Designing an antibody Fv against bacterial ribosomal protein bL9

A binder for this site has to cover exposed nonpolar side chains while also satisfying the charged groups right beside them. The target is bL9, a protein of the bacterial large ribosomal subunit, and the site combines strands bearing tryptophan, valine and arginine with a loop rich in acidic residues.

Target sequence: MKVILRQNIDKLGKIGQIVDVKDGYALNYLIPKGFAYVAVKGNVKALEEEKKVVEKRNQQELKAAETLASELEKISVTIPVQVGEEDKIFGSVTTQMIADALKEKGHDIDKRKIEMEEQIKTLGIYNVNIKLHPSVNAKIKVWVVRE

Starting Fv: VH: EVQLQESGPSLVKPSQTLSLTCSVTGDSITSRSWSWIRKFPGNKLEYMGYIGFSGSTFYHPSLKSRISITRDTSKNQYYLQLNSVTTEDTATYYCASSRYTVWGAGTTVTVSS VL: DIVLTQSPATLSVTPGDSVSLSCRASQSLGNVLHWYQQKSHESPRLLIKYASQRVSGIPSRFSGSGSGTDFTLSINSVETEDFGMYFCQQSVGLLTTFGGGTKLEIK

Backbone model:
């Protein structure tokens, strides 16, 4: 019988491909496991609609991330620190401190999404990356100042 | 409550060294940084420098050749020395804590022959 | 050095007036600008930290605003105890600097 693959299957075919298989393999394995549909006109349309829903969701997630990135890039945060010799900071500036400062400005950001290129060891203004989406990063300014 | 009090001479002759003491009560001098700030006639404020809780110092670049800030942790005091003073060093001298939330009362020093 | 320019140099007002004092920086400070009051024969007193944060115990008639290079201290309905000098201060780096001050005096 002919089936439409819902995923890539080694030695059988790729997602969306129509393949001819033994009836038992289709009815007792591929279809019950959700790996294929019976190859009829309605099931081809169902797969196309399923792809459209996933694509629309992905586009909505990307757009939301781009909007948040635009908002975040307009702000900066200030982190007061104690200093030791000259402008060297006492202790360290952590991603948690940056996340807390962002939360005070109304943005709840997971600290694991915050990337610092180098350790912050001195006073200054630093650019810090926030990963909002695989395709979207935001750069914010972090003002590290003396207490 | 933290309190700071300046002490030292009110009159210093030109070319001499100005020496001031800041006495700190209510906190250990090693717990934070401590600064010297002066106010000139005409109400101009100038940050002179600090001594950090580790004992490291920072000085205003224009004063670096003639300023020294030191401390004595056993007395809970820190000090200002300003060498080779001129009449332009006439000012009210303040000690202050880090963040400048606590200031001493100030001591007026006149440099005059 | 970061230069802070305060204006006006002198404000003569009657108690009850509302006033604004300006501080302008030679480069961006973000919000790292503080305001002090100094009355005659007293040491400076911190009023506002980080541009807009009123220090505990400071009357609500004092407020701060601004960011970057332009900052304002506002006093709503000046009281007789408010007369004196007002200074802005930046603390972005190790070398902190002060503005030249604004004298608030009775008319």
């Amino acid at each position: 019988m002919k089936v439409i693959l819902r995923q890539n299957i080694d030695k059988l075919g790729k997602i969306g491909q129509i393949v001819d298989v033994k009836d038992g393999y289709a009815l007792n394995y591929l279809i019950p496991k959700g790996f294929a549909y019976v190859a009829v006109k309605g099931n081809v349309k169902a797969l196309e609609e399923e792809k459209k829903v996933v694509e629309k969701r992905n586009q909505q997630e990307l757009k939301a991330a781009e909007t948040l990135a635009s908002e975040l890039e307009k702000i900066s945060v200030t982190i007061p620190v104690q200093v030791g010799e000259e402008d060297k900071i006492f202790g360290s500036v952590t991603t948690q401190m940056i996340a807390d400062a962002l939360k005070e400005k109304g943005h709840d950001i997971d600290k694991r999404k915050i990337e610092m290129e180098e350790q912050i060891k001195t006073l200054g203004i630093y650019n810090v990356n926030i990963k909002l989406h695989p395709s979207v990063n935001a750069k914010i300014k972090v003002w590290v100042v003396r207490e | 409550e933290v309190q700071l009090q300046e002490s030292g001479p009110s009159l210093v002759k030109p070319s001499q060294t100005l020496s001031l003491t800041c006495s700190v009560t209510g906190d250990s001098i090693t717990s934070r940084s401590w600064s010297w700030i002066r106010k000139f006639p005409g109400n101009k404020l100038e940050y002179m420098g600090y001594i950090g809780f580790s004992g490291s110092t920072f000085y205003h670049p224009s004063l670096k050749s003639r300023i020294s800030i030191t401390r004595d942790t056993s007395k809970n005091q820190y000090y200002l020395q300003l060498n080779s003073v001129t009449t332009e060093d006439t000012a009210t001298y303040y000690c202050a804590s880090s963040r400048y939330t606590v200031w001493g009362a100030g001591t007026t020093v006149t440099v005059s022959s | 050095d970061i230069v802070l320019t305060q204006s006006p140099a002198t404000l003569s007002v009657t108690p009850g007036d509302s006033v604004s004092l300006s501080c302008r920086a030679s480069q961006s400070l973000g919000n790292v600008l503080h305001w002090y009051q100094q009355k005659s024969h007293e040491s400076p007193r911190l009023l506002i930290k980080y541009a807009s944060q009123r220090v505990s115990g400071i009357p609500s008639r004092f407020s701060g605003s601004g960011s970057g290079t332009d900052f304002t201290l506002s006093i709503n309905s000046v009281e007789t105890e408010d007369f004196g000098m007002y200074f802005c201060q930046q603390s972005v780096g190790l070398l902190t600097t002060f503005g030249g001050g604004t004298k608030l005096e009775i008319k």

All structures here are predictions, and every statement about binding is computed from them rather than measured. HC and LC mark the binder's heavy and light chains, and residues without a prefix belong to the target. Numbering is sequential along each chain and follows no antibody scheme.

In the starting model, HC Y47, HC Y100 and the backbone of LC L94 hydrogen bond to R146, and HC Y50 lies against it. HC R99 forms a salt bridge with E147. CDR-H2 meets the target loop running from Q82 to F90, while the light chain covers the strand residues T78, P80, W143 and V145. This design is the first running best, and each variant is made from and compared with the running best of the moment.

The first variant changes F to L at HC position 53, and the predicted stability of the complex stays about the same. In CDR-H2, the phenylalanine rests against Q82 and F90, whereas leucine keeps only Q82. The contact with F90 therefore seems dispensable, at least when a fairly large nonpolar side chain remains. The running best keeps phenylalanine.

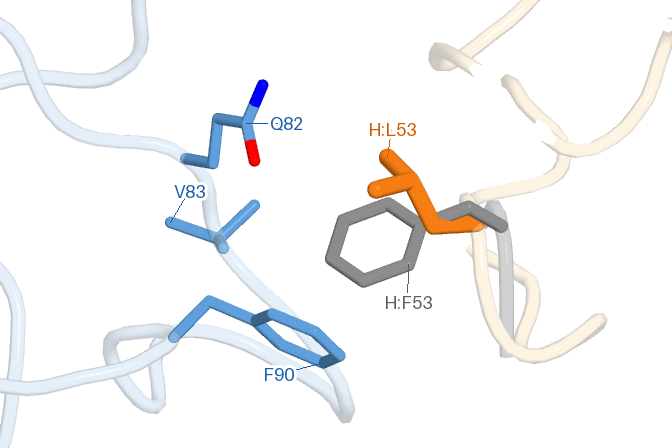
F to L at HC position 53 beside Q82, V83 and F90, with the old side chain in gray, the new one in orange and target residues in blue. Throughout, dashed lines are the polar contacts of just the one model drawn; the text goes by what most predictions agree on, which may be fewer bonds.

Changing L to F at LC position 29 is predicted to destabilize the complex severely. This CDR-L1 leucine only grazes W143, yet with phenylalanine the model finds no reliable binding pose. The side chain at this position often points inward and supports the loop, so a bulky ring may distort CDR-L1. The replacement is dropped.

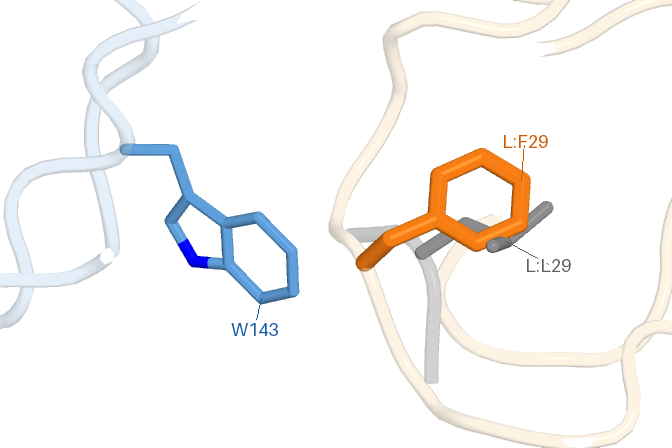
L to F at LC position 29 near W143, with the variant laid onto the earlier design's pose.

The next variant combines G to S at HC position 52 with L to I at LC position 29, and by the model it is more likely to bind. The CDR-H2 glycine has no consistent target contact, while serine just reaches V83. Isoleucine brushes W143 as leucine does, and elsewhere HC S56 loses its hydrogen bond to the G84 backbone. These contacts do not explain the gain. Either replacement might steady its loop, but their effects cannot be separated. Both enter the running best.

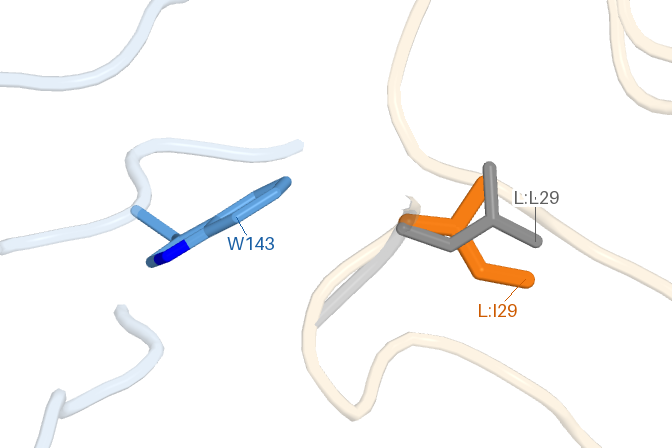
L to I at LC position 29, shown with W143.

With Y to V at HC position 50 and S to L at HC position 56, the Fv is far less likely to bind, by the model. In the running best, the tyrosine lies against R146 and the serine sits at the edge of G84 and E85. The variant cannot be placed with confidence. Valine probably leaves the arginine less covered, and leucine brings a nonpolar group to a polar stretch of loop, so either CDR-H2 replacement could be responsible. Neither is kept.

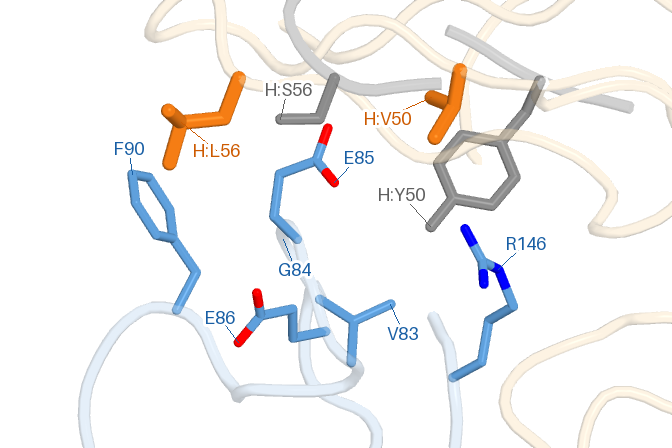
Y to V at HC position 50 and S to L at HC position 56, with V83, G84, E85, E86, F90 and R146.

The replacement N to E at LC position 31 is predicted to stabilize the complex. Asparagine at this CDR-L1 position hydrogen bonds to T78 on a target strand. Glutamate instead forms a salt bridge with K105 on a helix. Its extra length and negative charge suit the lysine, and the ion pair apparently outweighs the neutral hydrogen bond it displaces. As the only change in this variant, the glutamate accounts for the gain, and it is carried forward.

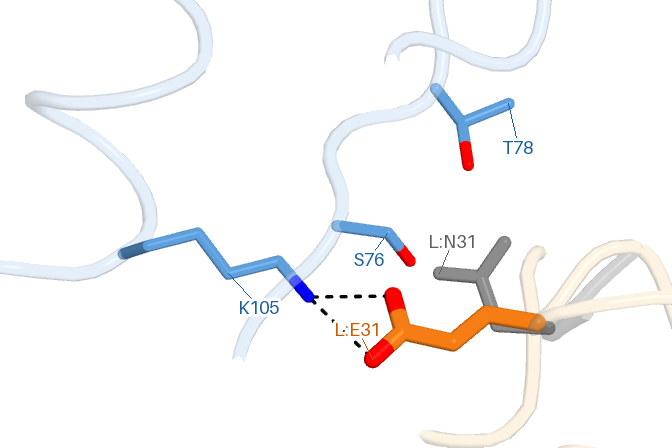
N to E at LC position 31, with S76, T78 and K105.

In CDR-L3, S to N at LC position 91 together with V to A at LC position 92 is predicted to destabilize the complex greatly. The serine makes only glancing contact with V145 and R146, whereas asparagine hydrogen bonds to the R146 backbone. Alanine still lies against W143, as valine does. LC V32 also gains contact with W143, and LC T96 gains a hydrogen bond to R146. The contacts thus give no clear reason for the loss, though thinner cover of the tryptophan or crowding by asparagine is possible. The running best is unchanged.

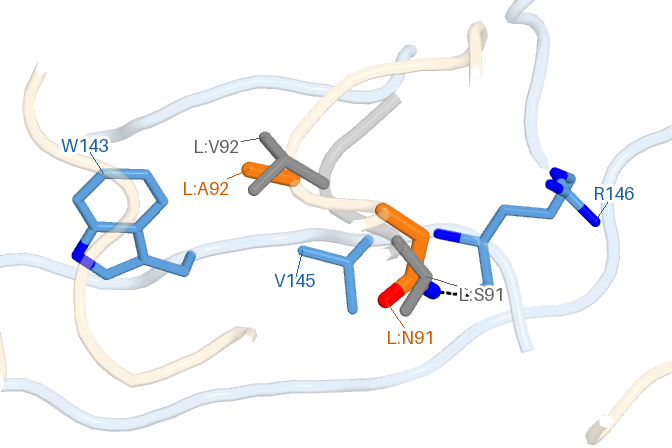
V to A at LC position 92 and S to N at LC position 91, with W143, V145 and R146.

A variant with S to T at LC position 52 and L to R at LC position 94 is, by the model, about as likely to bind as the running best. Neither serine nor threonine at the CDR-L2 position keeps contact with the target. In CDR-L3, leucine rests on E86, D87 and L123, and its backbone hydrogen bonds to R146. Arginine stays against E86 and D87 and forms salt bridges with them, but gives up L123 and the backbone bond. This looks like an even trade, plausibly because exposed charges are already well served by water. The variant is set aside.

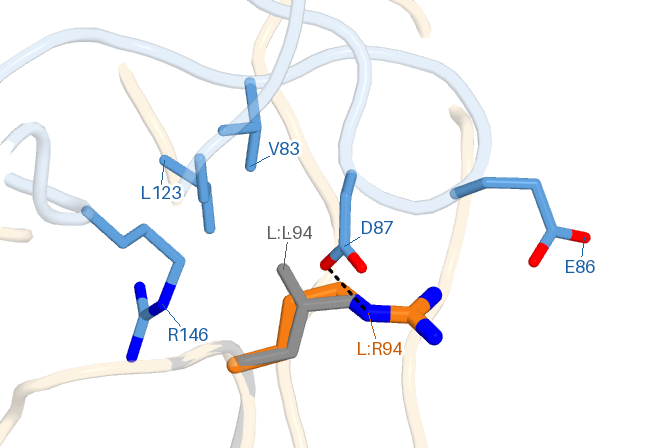
L to R at LC position 94, with V83, E86, D87, L123 and R146.

Changing V to F at LC position 92 makes binding much less likely, by the model. Valine sits against W143. Phenylalanine keeps that contact and extends to I125, and LC T96 again picks up a hydrogen bond to R146. The added contacts do not account for the outcome, but the ring may force CDR-L3 into a poorer fit. Taken with the alanine variant, where a second replacement clouds the reading, this suggests that valine is near the preferred size. Valine stays.

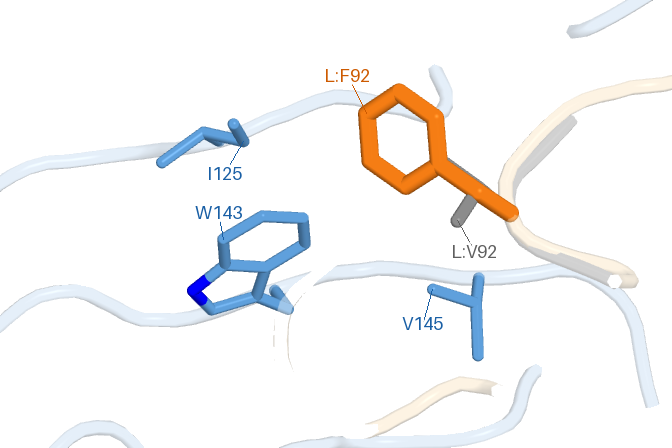
V to F at LC position 92, with I125, W143 and V145.

One residue along, G to E at LC position 93 is predicted to destabilize the complex sharply. The glycine lightly touches L123 and R146, and the glutamate variant has no dependable pose. There may be no room for a side chain here, or CDR-L3 may need backbone angles that favor glycine. Repulsion from the nearby E86 and D87 is another possibility. Glycine is retained.

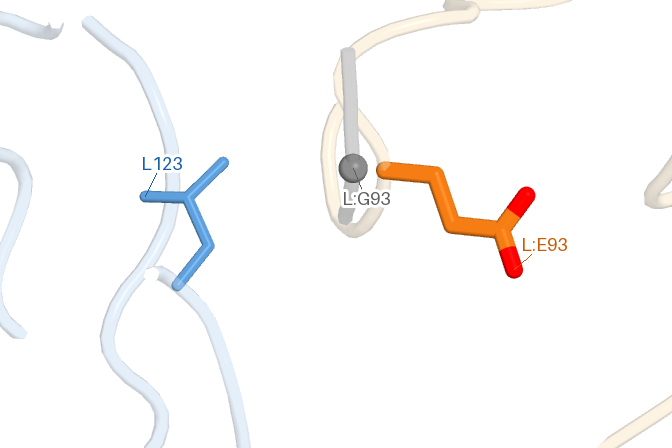
G to E at LC position 93 near L123, with the variant superimposed on the earlier design's pose.

Pairing S to G at LC position 28 with Y to G at LC position 50 leaves the Fv far less likely to bind, by the model. The CDR-L1 serine only skims W143, while the CDR-L2 tyrosine covers T78 and P80. With both glycines, the binding pose becomes uncertain. Aromatic rings fit well against proline, so losing the tyrosine is a plausible cause, but glycine could also loosen either loop, and neither replacement is tested alone. Both are discarded.

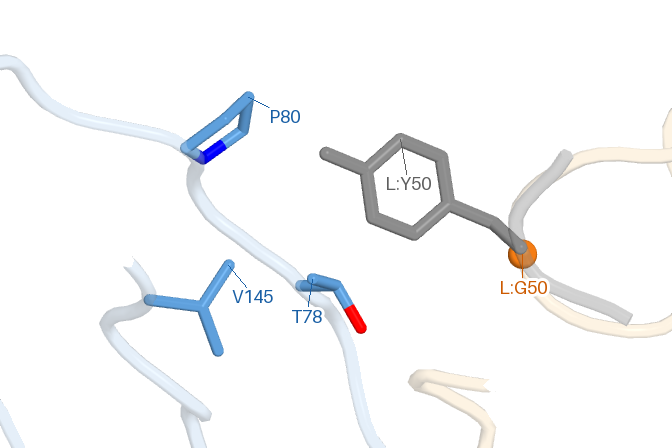
Y to G at LC position 50, with T78, P80 and V145.

For G to F at LC position 30, the prediction is a strongly destabilized complex. This CDR-L1 glycine lies just within reach of W143, and with phenylalanine the model settles on no convincing arrangement. A neighboring tryptophan does not guarantee ring stacking. The loop may pass too close to the target to admit a ring, or may depend on glycine for its shape. The running best keeps glycine.

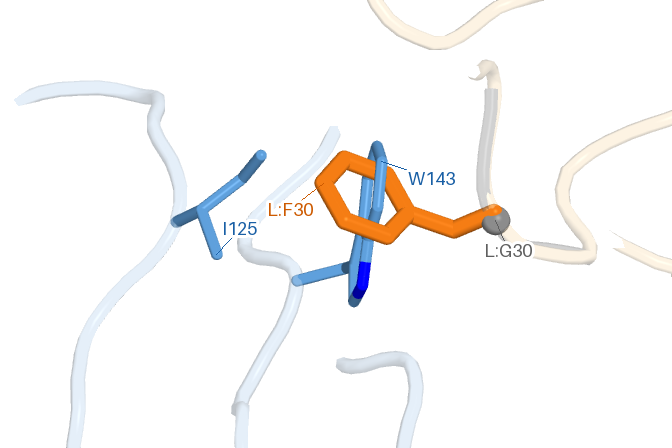
G to F at LC position 30 near I125 and W143, with the variant placed in the earlier design's pose.

Together, S to D at HC position 54 and S to T at LC position 52 are predicted to stabilize the complex. The CDR-H2 serine grazes G84, and aspartate grazes both G84 and E85. Its neighbors change more, as HC S52 gains a hydrogen bond to the V83 backbone and HC S56 to the E85 backbone. LC position 52 remains out of steady contact. Aspartate often stabilizes turns and may align CDR-H2 with the target backbone despite the acidic surroundings, although no variant isolates it from the threonine. Both replacements join the running best.

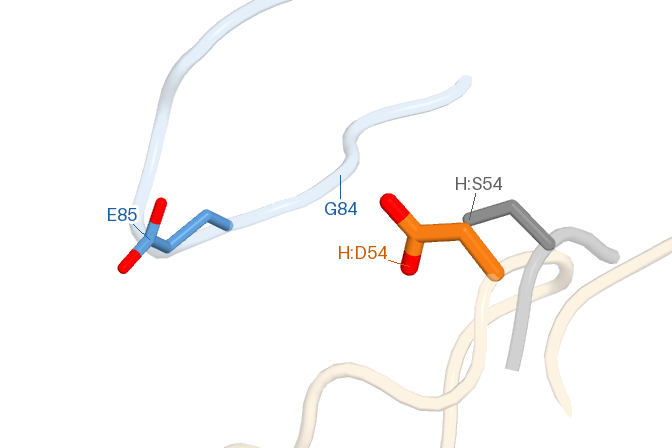
S to D at HC position 54, with G84 and E85.

The combination of I to L at LC position 29 and L to P at LC position 95 makes binding much less likely, by the model. The restored leucine brushes W143 as isoleucine does, and neither residue at LC position 95 holds a target contact. Elsewhere, HC Y47 and HC Y100 lose their hydrogen bonds to R146, and LC L94 shifts from E86 onto R146. HC D54 gains a hydrogen bond to the E85 backbone and HC S56 settles against E85, apparently without compensating. Proline may reshape CDR-L3 and disturb the arginine's surroundings, but a contribution from the reversion cannot be excluded. Neither replacement is adopted.

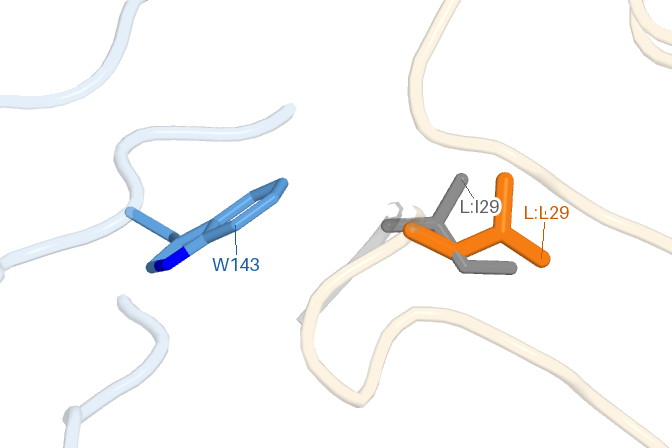
I to L at LC position 29, shown with W143.

Changing R to S at LC position 54 leaves predicted stability essentially unchanged. Neither side chain at this CDR-L2 position engages the target consistently, which probably explains why removing the charge matters little. The arginine stays.

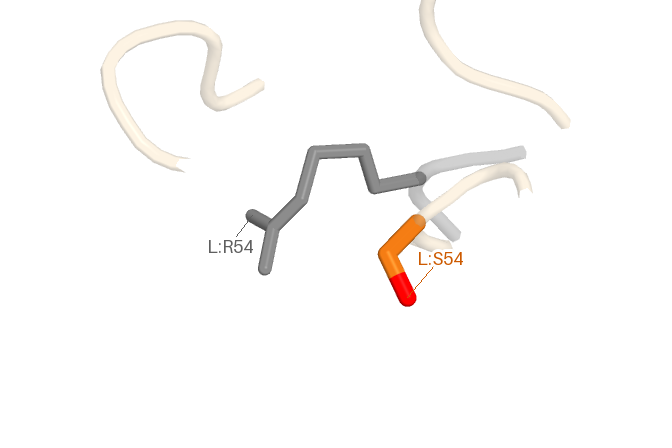
R to S at LC position 54, with no target residue close enough to be drawn.

The overall best design carries G to S at HC position 52, S to D at HC position 54, L to I at LC position 29, N to E at LC position 31 and S to T at LC position 52. By the model it is far more likely to bind than the starting Fv, although its predicted interface is only moderately confident.

Final Fv: VH: EVQLQESGPSLVKPSQTLSLTCSVTGDSITSRSWSWIRKFPGNKLEYMGYISFDGSTFYHPSLKSRISITRDTSKNQYYLQLNSVTTEDTATYYCASSRYTVWGAGTTVTVSS VL: DIVLTQSPATLSVTPGDSVSLSCRASQSIGEVLHWYQQKSHESPRLLIKYATQRVSGIPSRFSGSGSGTDFTLSINSVETEDFGMYFCQQSVGLLTTFGGGTKLEIK

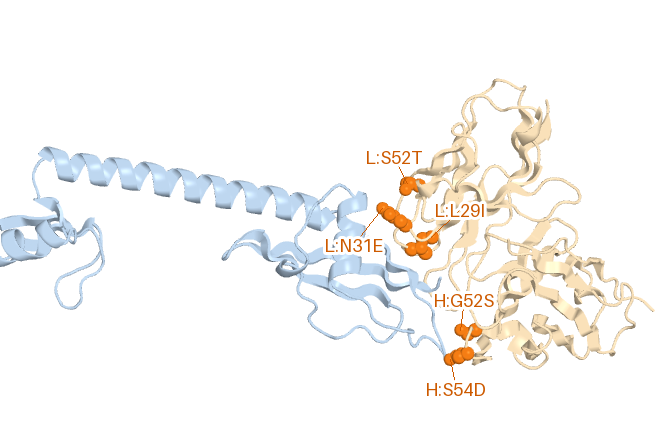
The whole final complex, with the target in pale blue, the binder in pale orange and side chains that differ from the start as orange spheres.

The predictions favor a binder that surrounds R146 with tyrosines, HC Y47 and HC Y100 for hydrogen bonding and HC Y50 for cover. They favor complementary charges, with HC R99 at E147 and glutamate at LC position 31 reaching K105. Along the acidic loop, the small hydroxyl side chains of HC S52 and HC S56 bond to the target backbone, with HC D54 between them. HC position 53 accepts phenylalanine or leucine against Q82, and LC position 94 appears to accept leucine or arginine. The strands take closely fitted nonpolar cover: LC V92 on W143, LC V32 on V145, and the ring of LC Y50 on T78 and P80.

The predictions disfavor phenylalanine at LC positions 29, 30 and 92, and glutamate in place of LC G93. Paired replacements also caution against removing the tyrosine at position 50 of either chain or placing proline at LC position 95. Around W143, the model favors compact side chains, even over a larger one that reaches more of the target.